User: What surface does this nanobody cover on its target, the ulcer-associated gene restriction endonuclease of Helicobacter pylori?

Target: MRLVVWRWVYHNLYFRRFIMAVVIKVVNGKIQEYENGIHKRTYGSNIVAADTDGHIVAAVTAKGRIEEYENGIHKRTYGSNIVAADTDGHIVAAVTAKGRIEEYENGIHKRTYGSNAVNVQVSGGVVAVTTSKGKVEEYKNGIHKRTY

Starting nanobody: QVQLQESGGGLVQAGGSLRLSCAASERLDLGYVVGWFRQGPGKEREFAAAILLALNPTYYADSVKGRFTISRDNDKNTVYLQMNSLKPDDTAVYYCAANEYSKGFNPLRPEDYAYWGQGTQVTVSS

Backbone model:
Amino acid sequence: MRLVVWRWVYHNLYFRRFIMAVVIKVVNGKIQEYENGIHKRTYGSNIVAADTDGHIVAAVTAKGRIEEYENGIHKRTYGSNIVAADTDGHIVAAVTAKGRIEEYENGIHKRTYGSNAVNVQVSGGVVAVTTSKGKVEEYKNGIHKRTY
Amino acid sequence: QVQLQESGGGLVQAGGSLRLSCAASERLDLGYVVGWFRQGPGKEREFAAAILLALNPTYYADSVKGRFTISRDNDKNTVYLQMNSLKPDDTAVYYCAANEYSKGFNPLRPEDYAYWGQGTQVTVSS
């Protein structure tokens, strides 16, 4: 019960700025994109995770690469050893299998930071890193801001 | 619905080893995380180890790091927890759990897992 409510609330809060339209989910290695509850397109291959800011989709492949899509169209592939990623539409922050954060803009690596990272969320240029120590570390432009 | 079944628990003397298995009722795709949690007498359920099926990164609680190893076999339906150098404090019911690896998911939080096994008892005698 609690996990279902948290996932619903989180999903809705993330999409408030973009709510009018876009929800994605990963099914059988592909991205299914919906606008206002209506299936619009299916794309990608070997996808294990994906997230969106409502326009850009940052997807992670089973081979540890990031694939960026816009309107279902592949724009670029980059990164290596990636297990999770998120985007705010300006940056993409990714978690590597070794627990580091790699930050990209338009597919260009900008910085590497963090340790023990297991997941990541990005909003407004703030990168929130979930660590294997059970804490959240916030960074902006690669600079640690707080831990909680 | 994914169903998980643990096995391999039992009674063992301190310093011994056990290997737990978590069998899934169907093949989990590579976007899943499988975790092991444990609940000792009078304690809350706590994280022990997890593995993301894509690229197999692993995560361990500090209390078990270096002694426990999480792995999976090539058929991808079974995840293992190899427990070495067991201590009486490791006595607990061990639970297998699984979930899709999504935005905001924390592999260390039991609340983030949707699928749970029934548990297997591990008892470590002094």

Advisor: Mostly beta strands, with a hydrophobic patch around target Val48, Val83 and Val118, bordered by polar residues such as Asn119 and Asp86. Numbering is sequential along each chain, not an antibody scheme. Every structure and binding outcome here is computed, with no affinity measurement behind it.

User: What happens with arginine in place of the nanobody's Leu52 and phenylalanine in place of Tyr101?

Advisor: Computed binding goes up sharply, making this the incumbent, the best design so far and the base for further mutations. In CDR2, Arg52 keeps leucine's contact with target Val83 and adds a hydrogen bond to its backbone. In CDR3, Phe101 loses tyrosine's hydrogen bond to target Val118 but adds Ala49 to its contacts with Ala84 and Asn119. A nonpolar ring plausibly suits those alanines, though either mutation could be responsible.

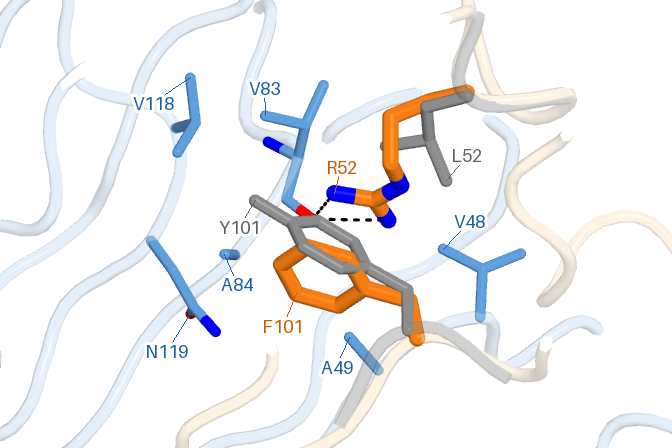
Arg52 and Phe101 near target Val83 and Ala84, with old side chains gray, new ones orange and target residues blue. Dashes in these pictures mark polar contacts in a single prediction; the text counts only contacts that most of the models share.

User: And methionine in place of Arg52, with serine in place of Phe105?

Advisor: That is predicted to be very damaging. Met52 still touches target Val83 but cannot donate arginine's hydrogen bond, a possible cause. Ser105 preserves the main-chain bond to target Asn119, though losing the ring may matter too.

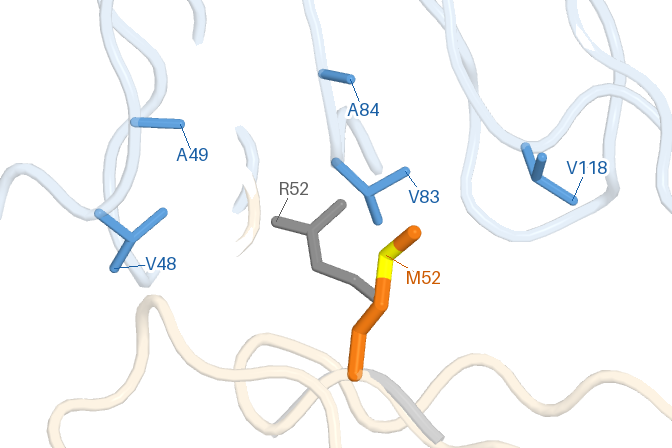
Methionine in place of Arg52, near target Val83.

User: What about valine in place of Tyr59 and tryptophan in place of Pro107?

Advisor: The pair is expected to reduce affinity greatly. Both original residues rest against target Val118, so shrinking one and enlarging the other may spoil the fit. No reliable binding arrangement emerges to show the new contacts.

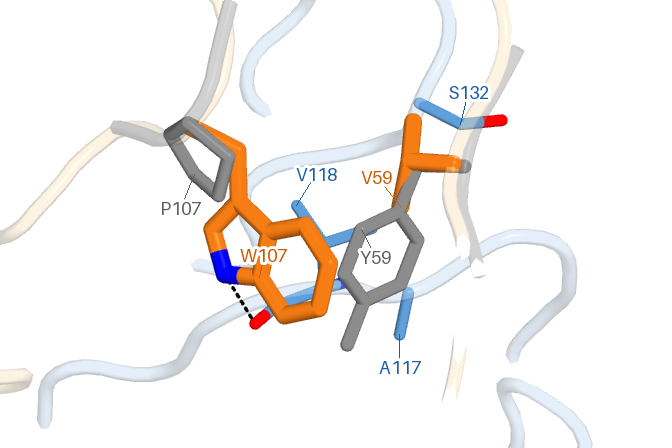
Mutations to Val59 and Trp107, near target Val118 and Ser132.

User: Serine in place of Gly31, and leucine in place of Tyr59?

Advisor: This design is predicted to bind far more weakly. Ser31 in CDR1 meets target Val48, which glycine only grazes, and Leu59 retains tyrosine's partners, target Val118 and Ser132. However, the nanobody's Leu55 and Pro57 lose target Val83, suggesting that CDR2 sits less well.

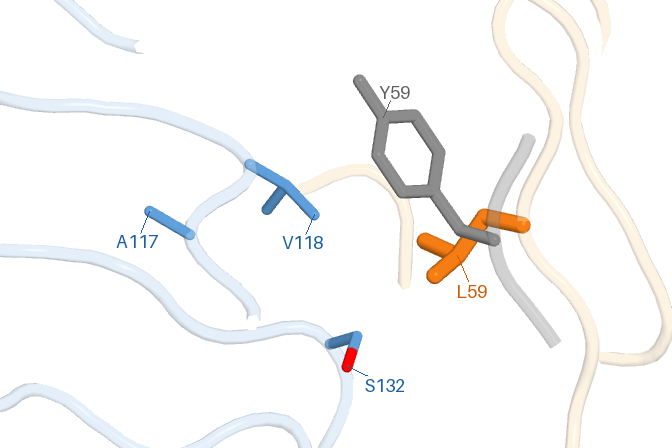
Leucine in place of Tyr59, near target Val118 and Ser132.

User: How about lysine in place of Phe101 and glycine in place of Ser102?

Advisor: They are predicted to destabilize the complex severely. Lys101 loses target Ala84 and Asn119 and bonds to the Val83 backbone, while the nanobody's Arg52 switches from that backbone to Val118's. Gly102 loses serine's main-chain bond to target Asn119. A charge probably fits this nonpolar spot poorly.

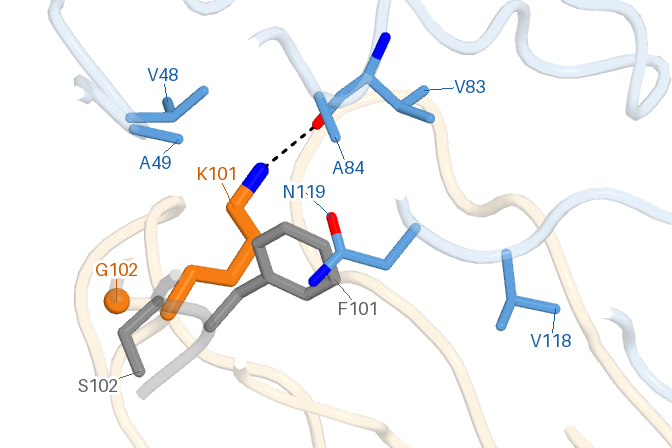
Mutations to Lys101 and Gly102, near target Val83 and Asn119.

User: Arginine in place of Tyr59, plus asparagine in place of Leu108?

Advisor: Computed binding goes down steeply. Arg59 keeps tyrosine's contacts and bonds to the backbone of target Ala117, while Asn108 trades leucine's packing against target Ser132 for a bond to its backbone. The new hydrogen bonds may not repay the cost of stripping water from polar groups.

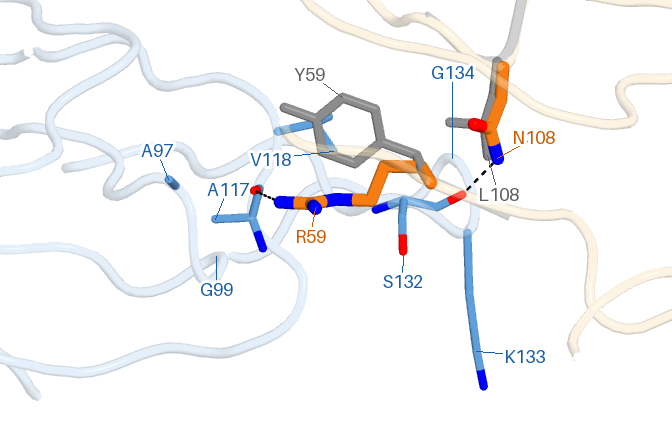
Mutations to Arg59 and Asn108, near target Ala117 and Ser132.

User: What does tryptophan in place of Gly31 do alongside serine in place of Phe101?

Advisor: The combination is predicted to be highly damaging. Trp31 spreads over target Asn28, Gly29 and Val48, but Ser101 gives up the ring's contacts with target Ala49, Ala84 and Asn119. The nanobody's Ser102 also loses its hydrogen bond. Serine is probably too small for this space.

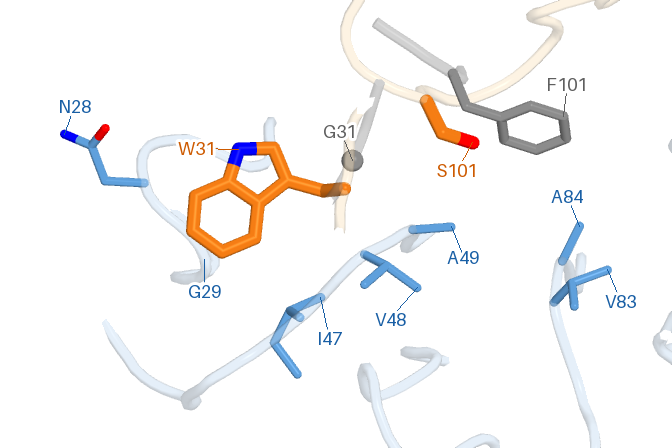
Mutations to Trp31 and Ser101, near target Asn28, Val48 and Ala84.

User: Alanine in place of Ser102, with serine in place of Lys103?

Advisor: These are predicted to be tolerated, with essentially no change, so the incumbent stays. Ala102 only brushes target Asn119, and Ser103 replaces lysine's salt bridge to target Asp86 with a hydrogen bond to Asp51. Neither lost interaction seems essential, though the new bond may compensate.

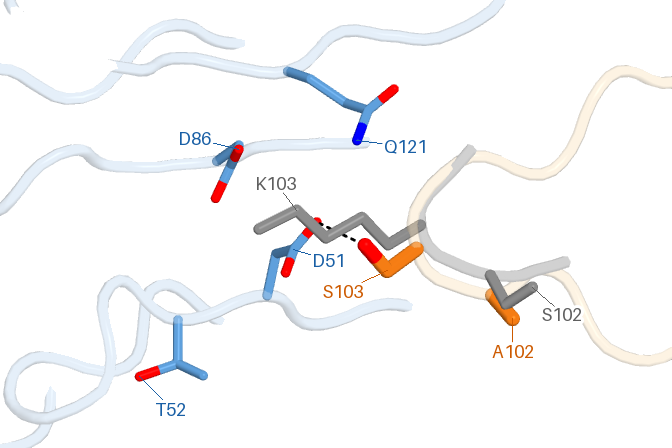
Mutations to Ala102 and Ser103, near target Asp51 and Asp86.

User: And glutamate in place of Asp29, with aspartate in place of Asn106?

Advisor: Computed binding holds about level, and neither is carried forward. The longer Glu29 bonds to the backbone of target Asn28, which aspartate hardly reaches, for no evident gain. Asp106, shaped like asparagine, keeps its contact with target Thr130.

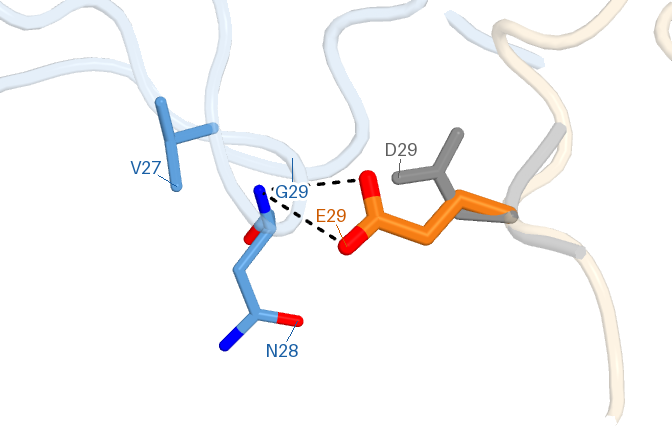
Glutamate in place of Asp29, near target Asn28.

User: What of asparagine in place of Asp29 and glutamate in place of Tyr59?

Advisor: Much weaker binding is predicted. Asn29 loses an already marginal contact with target Asn28. Glu59 keeps target Val118 and Ser132, even hydrogen-bonding to the serine, so the contacts don't explain the drop. A charge beside valine may be a poor substitute for a ring.

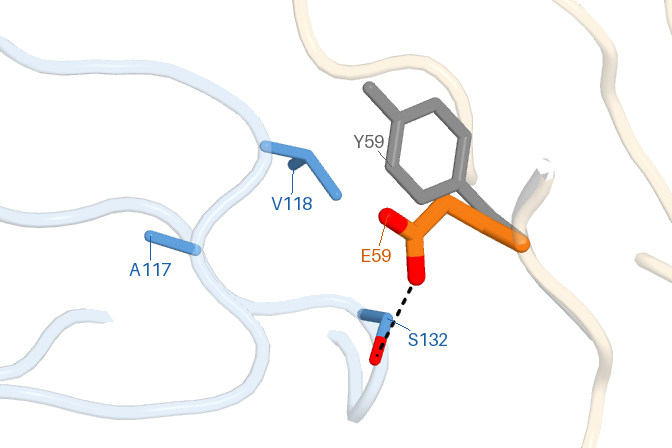
Glutamate in place of Tyr59, near target Val118 and Ser132.

User: Histidine in place of Pro57, and alanine in place of Leu108?

Advisor: A large reduction in affinity is expected. His57 retains target Val83 and Ala97, and Ala108 retains Ser132, but the nanobody's Arg52, Leu55 and Tyr59 each lose some packing. Proline's rigidity may help position CDR2, and alanine offers less surface than leucine.

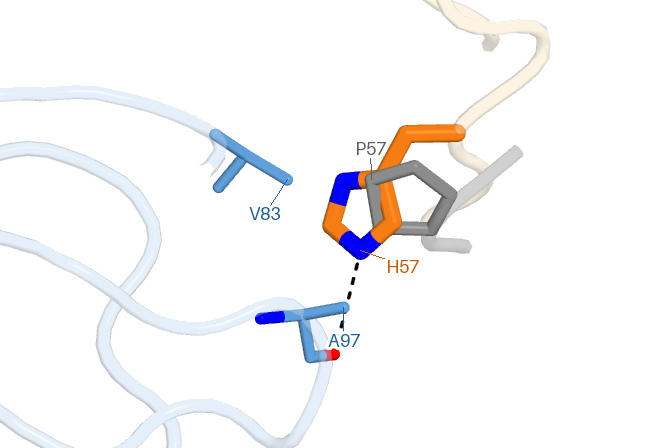
Histidine in place of Pro57, near target Val83 and Ala97.

User: How does isoleucine in place of Leu30 fare with aspartate in place of Ser102?

Advisor: Computed binding falls a long way. Ile30 presses on target Val48 more than leucine does, but Asp102 loses the main-chain bond to target Asn119. The tolerated alanine loses it too, so the cause may instead be the added charge, or the nanobody's Leu55 leaving target Asn81 and Val83.

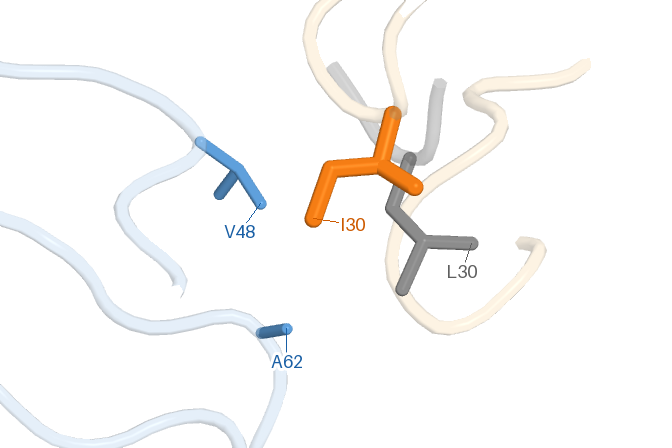
Isoleucine in place of Leu30, near target Val48 and Ala62.

User: Arginine in place of Leu55, together with tryptophan in place of Phe101?

Advisor: This is predicted to destabilize the complex greatly. Arg55 leaves target Val83 for the stretch from Ala62 to Gly64, hydrogen-bonding to Asn81 and the Lys63 backbone. The bulkier Trp101 exchanges target Ala49 for Val118. Both may disturb a close hydrophobic fit.

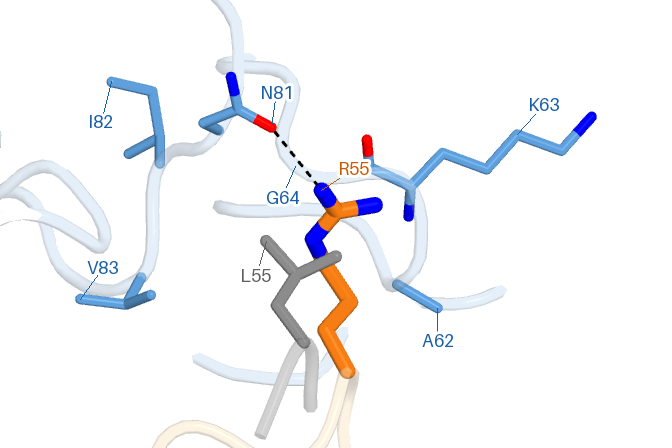
Arginine in place of Leu55, near target Lys63, Asn81 and Val83.

User: What about valine in place of Leu30 and glutamate in place of Arg52?

Advisor: The design is predicted to bind much more weakly, and its position on the target is too uncertain to assign contacts. Leu30 has little contact to lose, whereas glutamate cannot donate arginine's hydrogen bond to target Val83, making it the likelier cause.

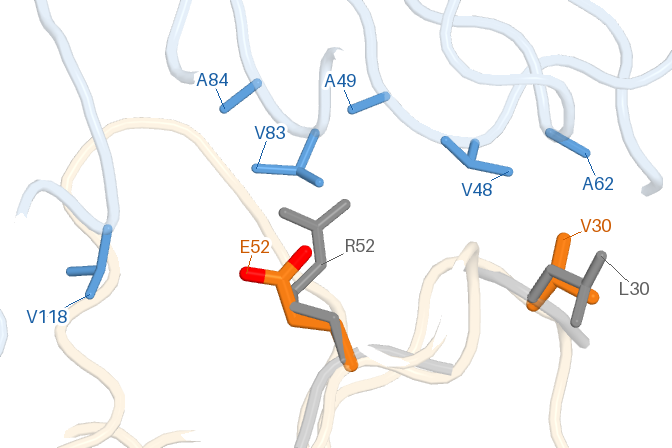
Mutations to Val30 and Glu52, near target Val48 and Val83.

User: Alanine in place of Gly31, and tyrosine in place of Gly104?

Advisor: These are expected to enhance affinity, and the design becomes the incumbent. Where the glycines make only glancing contact, Ala31 sits against target Val48 and Tyr104 against Gln121. The nanobody's Lys103 also gains main-chain bonds to target Asn119 and Gln121. Filling gaps and stiffening the loops could both contribute.

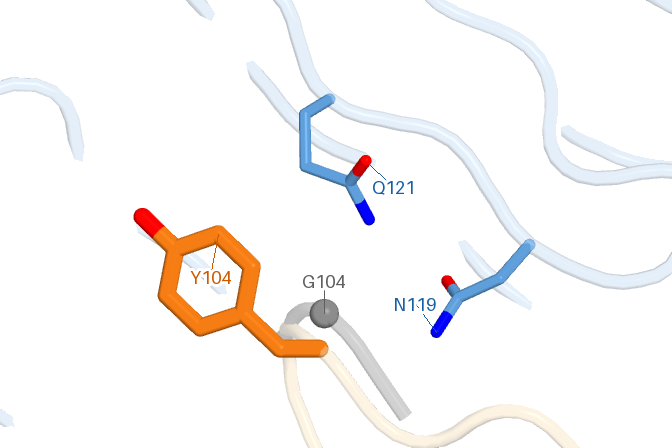
Tyrosine in place of Gly104, near target Asn119 and Gln121.

User: And aspartate in place of Leu30, with glutamine in place of Glu100?

Advisor: Tighter binding is predicted, so this takes over as incumbent. Asp30 settles against target Ala62, which leucine only skims, and Gln100 brushes target Val26 where glutamate has no lasting contact. Such small differences don't clearly explain the gain.

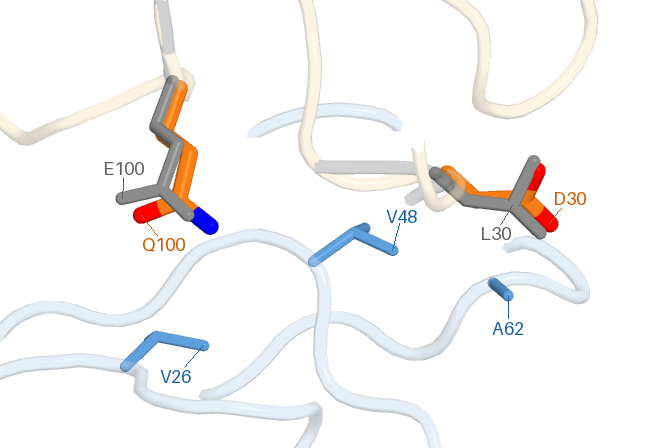
Mutations to Asp30 and Gln100, near target Val26 and Ala62.

User: What about leucine in place of Arg52 and valine in place of Pro57?

Advisor: Computed binding goes down heavily. Leu52 touches target Val83 without the hydrogen bond, while Val57 keeps proline's partners. The nanobody's Leu55, Tyr59 and Phe101 each lose a contact, suggesting that arginine, proline or both help seat the surrounding residues.

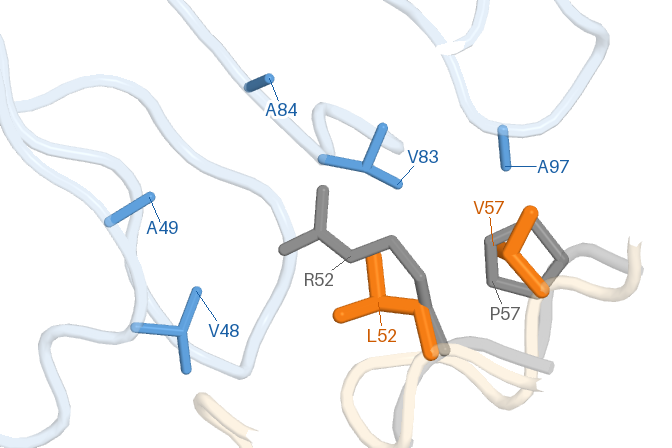
Mutations to Leu52 and Val57, near target Val83 and Ala97.

User: Which design comes out best, and what does this target want?

Advisor: The incumbent with Asp30, Ala31, Arg52, Gln100, Phe101 and Tyr104, predicted to bind far more tightly than the start, with a confidently modelled interface.

Its sequence: QVQLQESGGGLVQAGGSLRLSCAASERLDDAYVVGWFRQGPGKEREFAAAIRLALNPTYYADSVKGRFTISRDNDKNTVYLQMNSLKPDDTAVYYCAANQFSKYFNPLRPEDYAYWGQGTQVTVSS

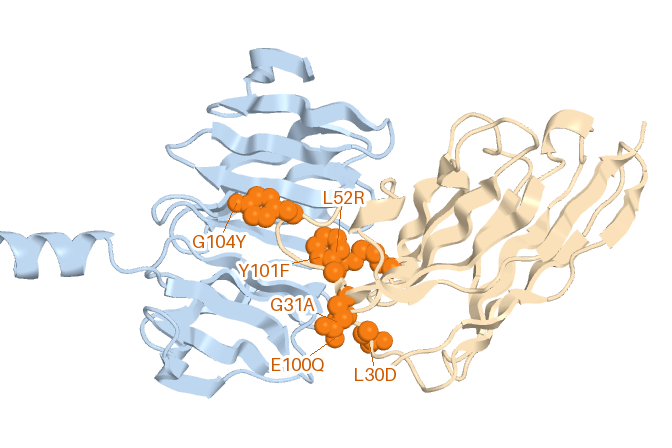
The final complex, with the target pale blue, the nanobody pale orange and side chains that differ from the start as orange spheres.

The predictions favor a close hydrophobic fit backed by main-chain hydrogen bonds. Around target Val83, that means nanobody Arg52 as a donor, with nonpolar Leu55 and rigid Pro57. Phe101 supplies a ring for target Ala49 and Ala84, while Tyr59 and Pro107 cover target Val118 and Leu108 meets Ser132. The nanobody's CDR3 backbone bonds to target Asn119 and Gln121, with Tyr104 alongside, and small Ala31 suits target Val48. Nanobody positions 103 and 106 appear more permissive.

The predictions argue against replacing Arg52, Tyr59 or Phe101, or trading nonpolar packing for charges and extra hydrogen bonds. Because every mutation comes paired with another, these individual preferences remain inferences.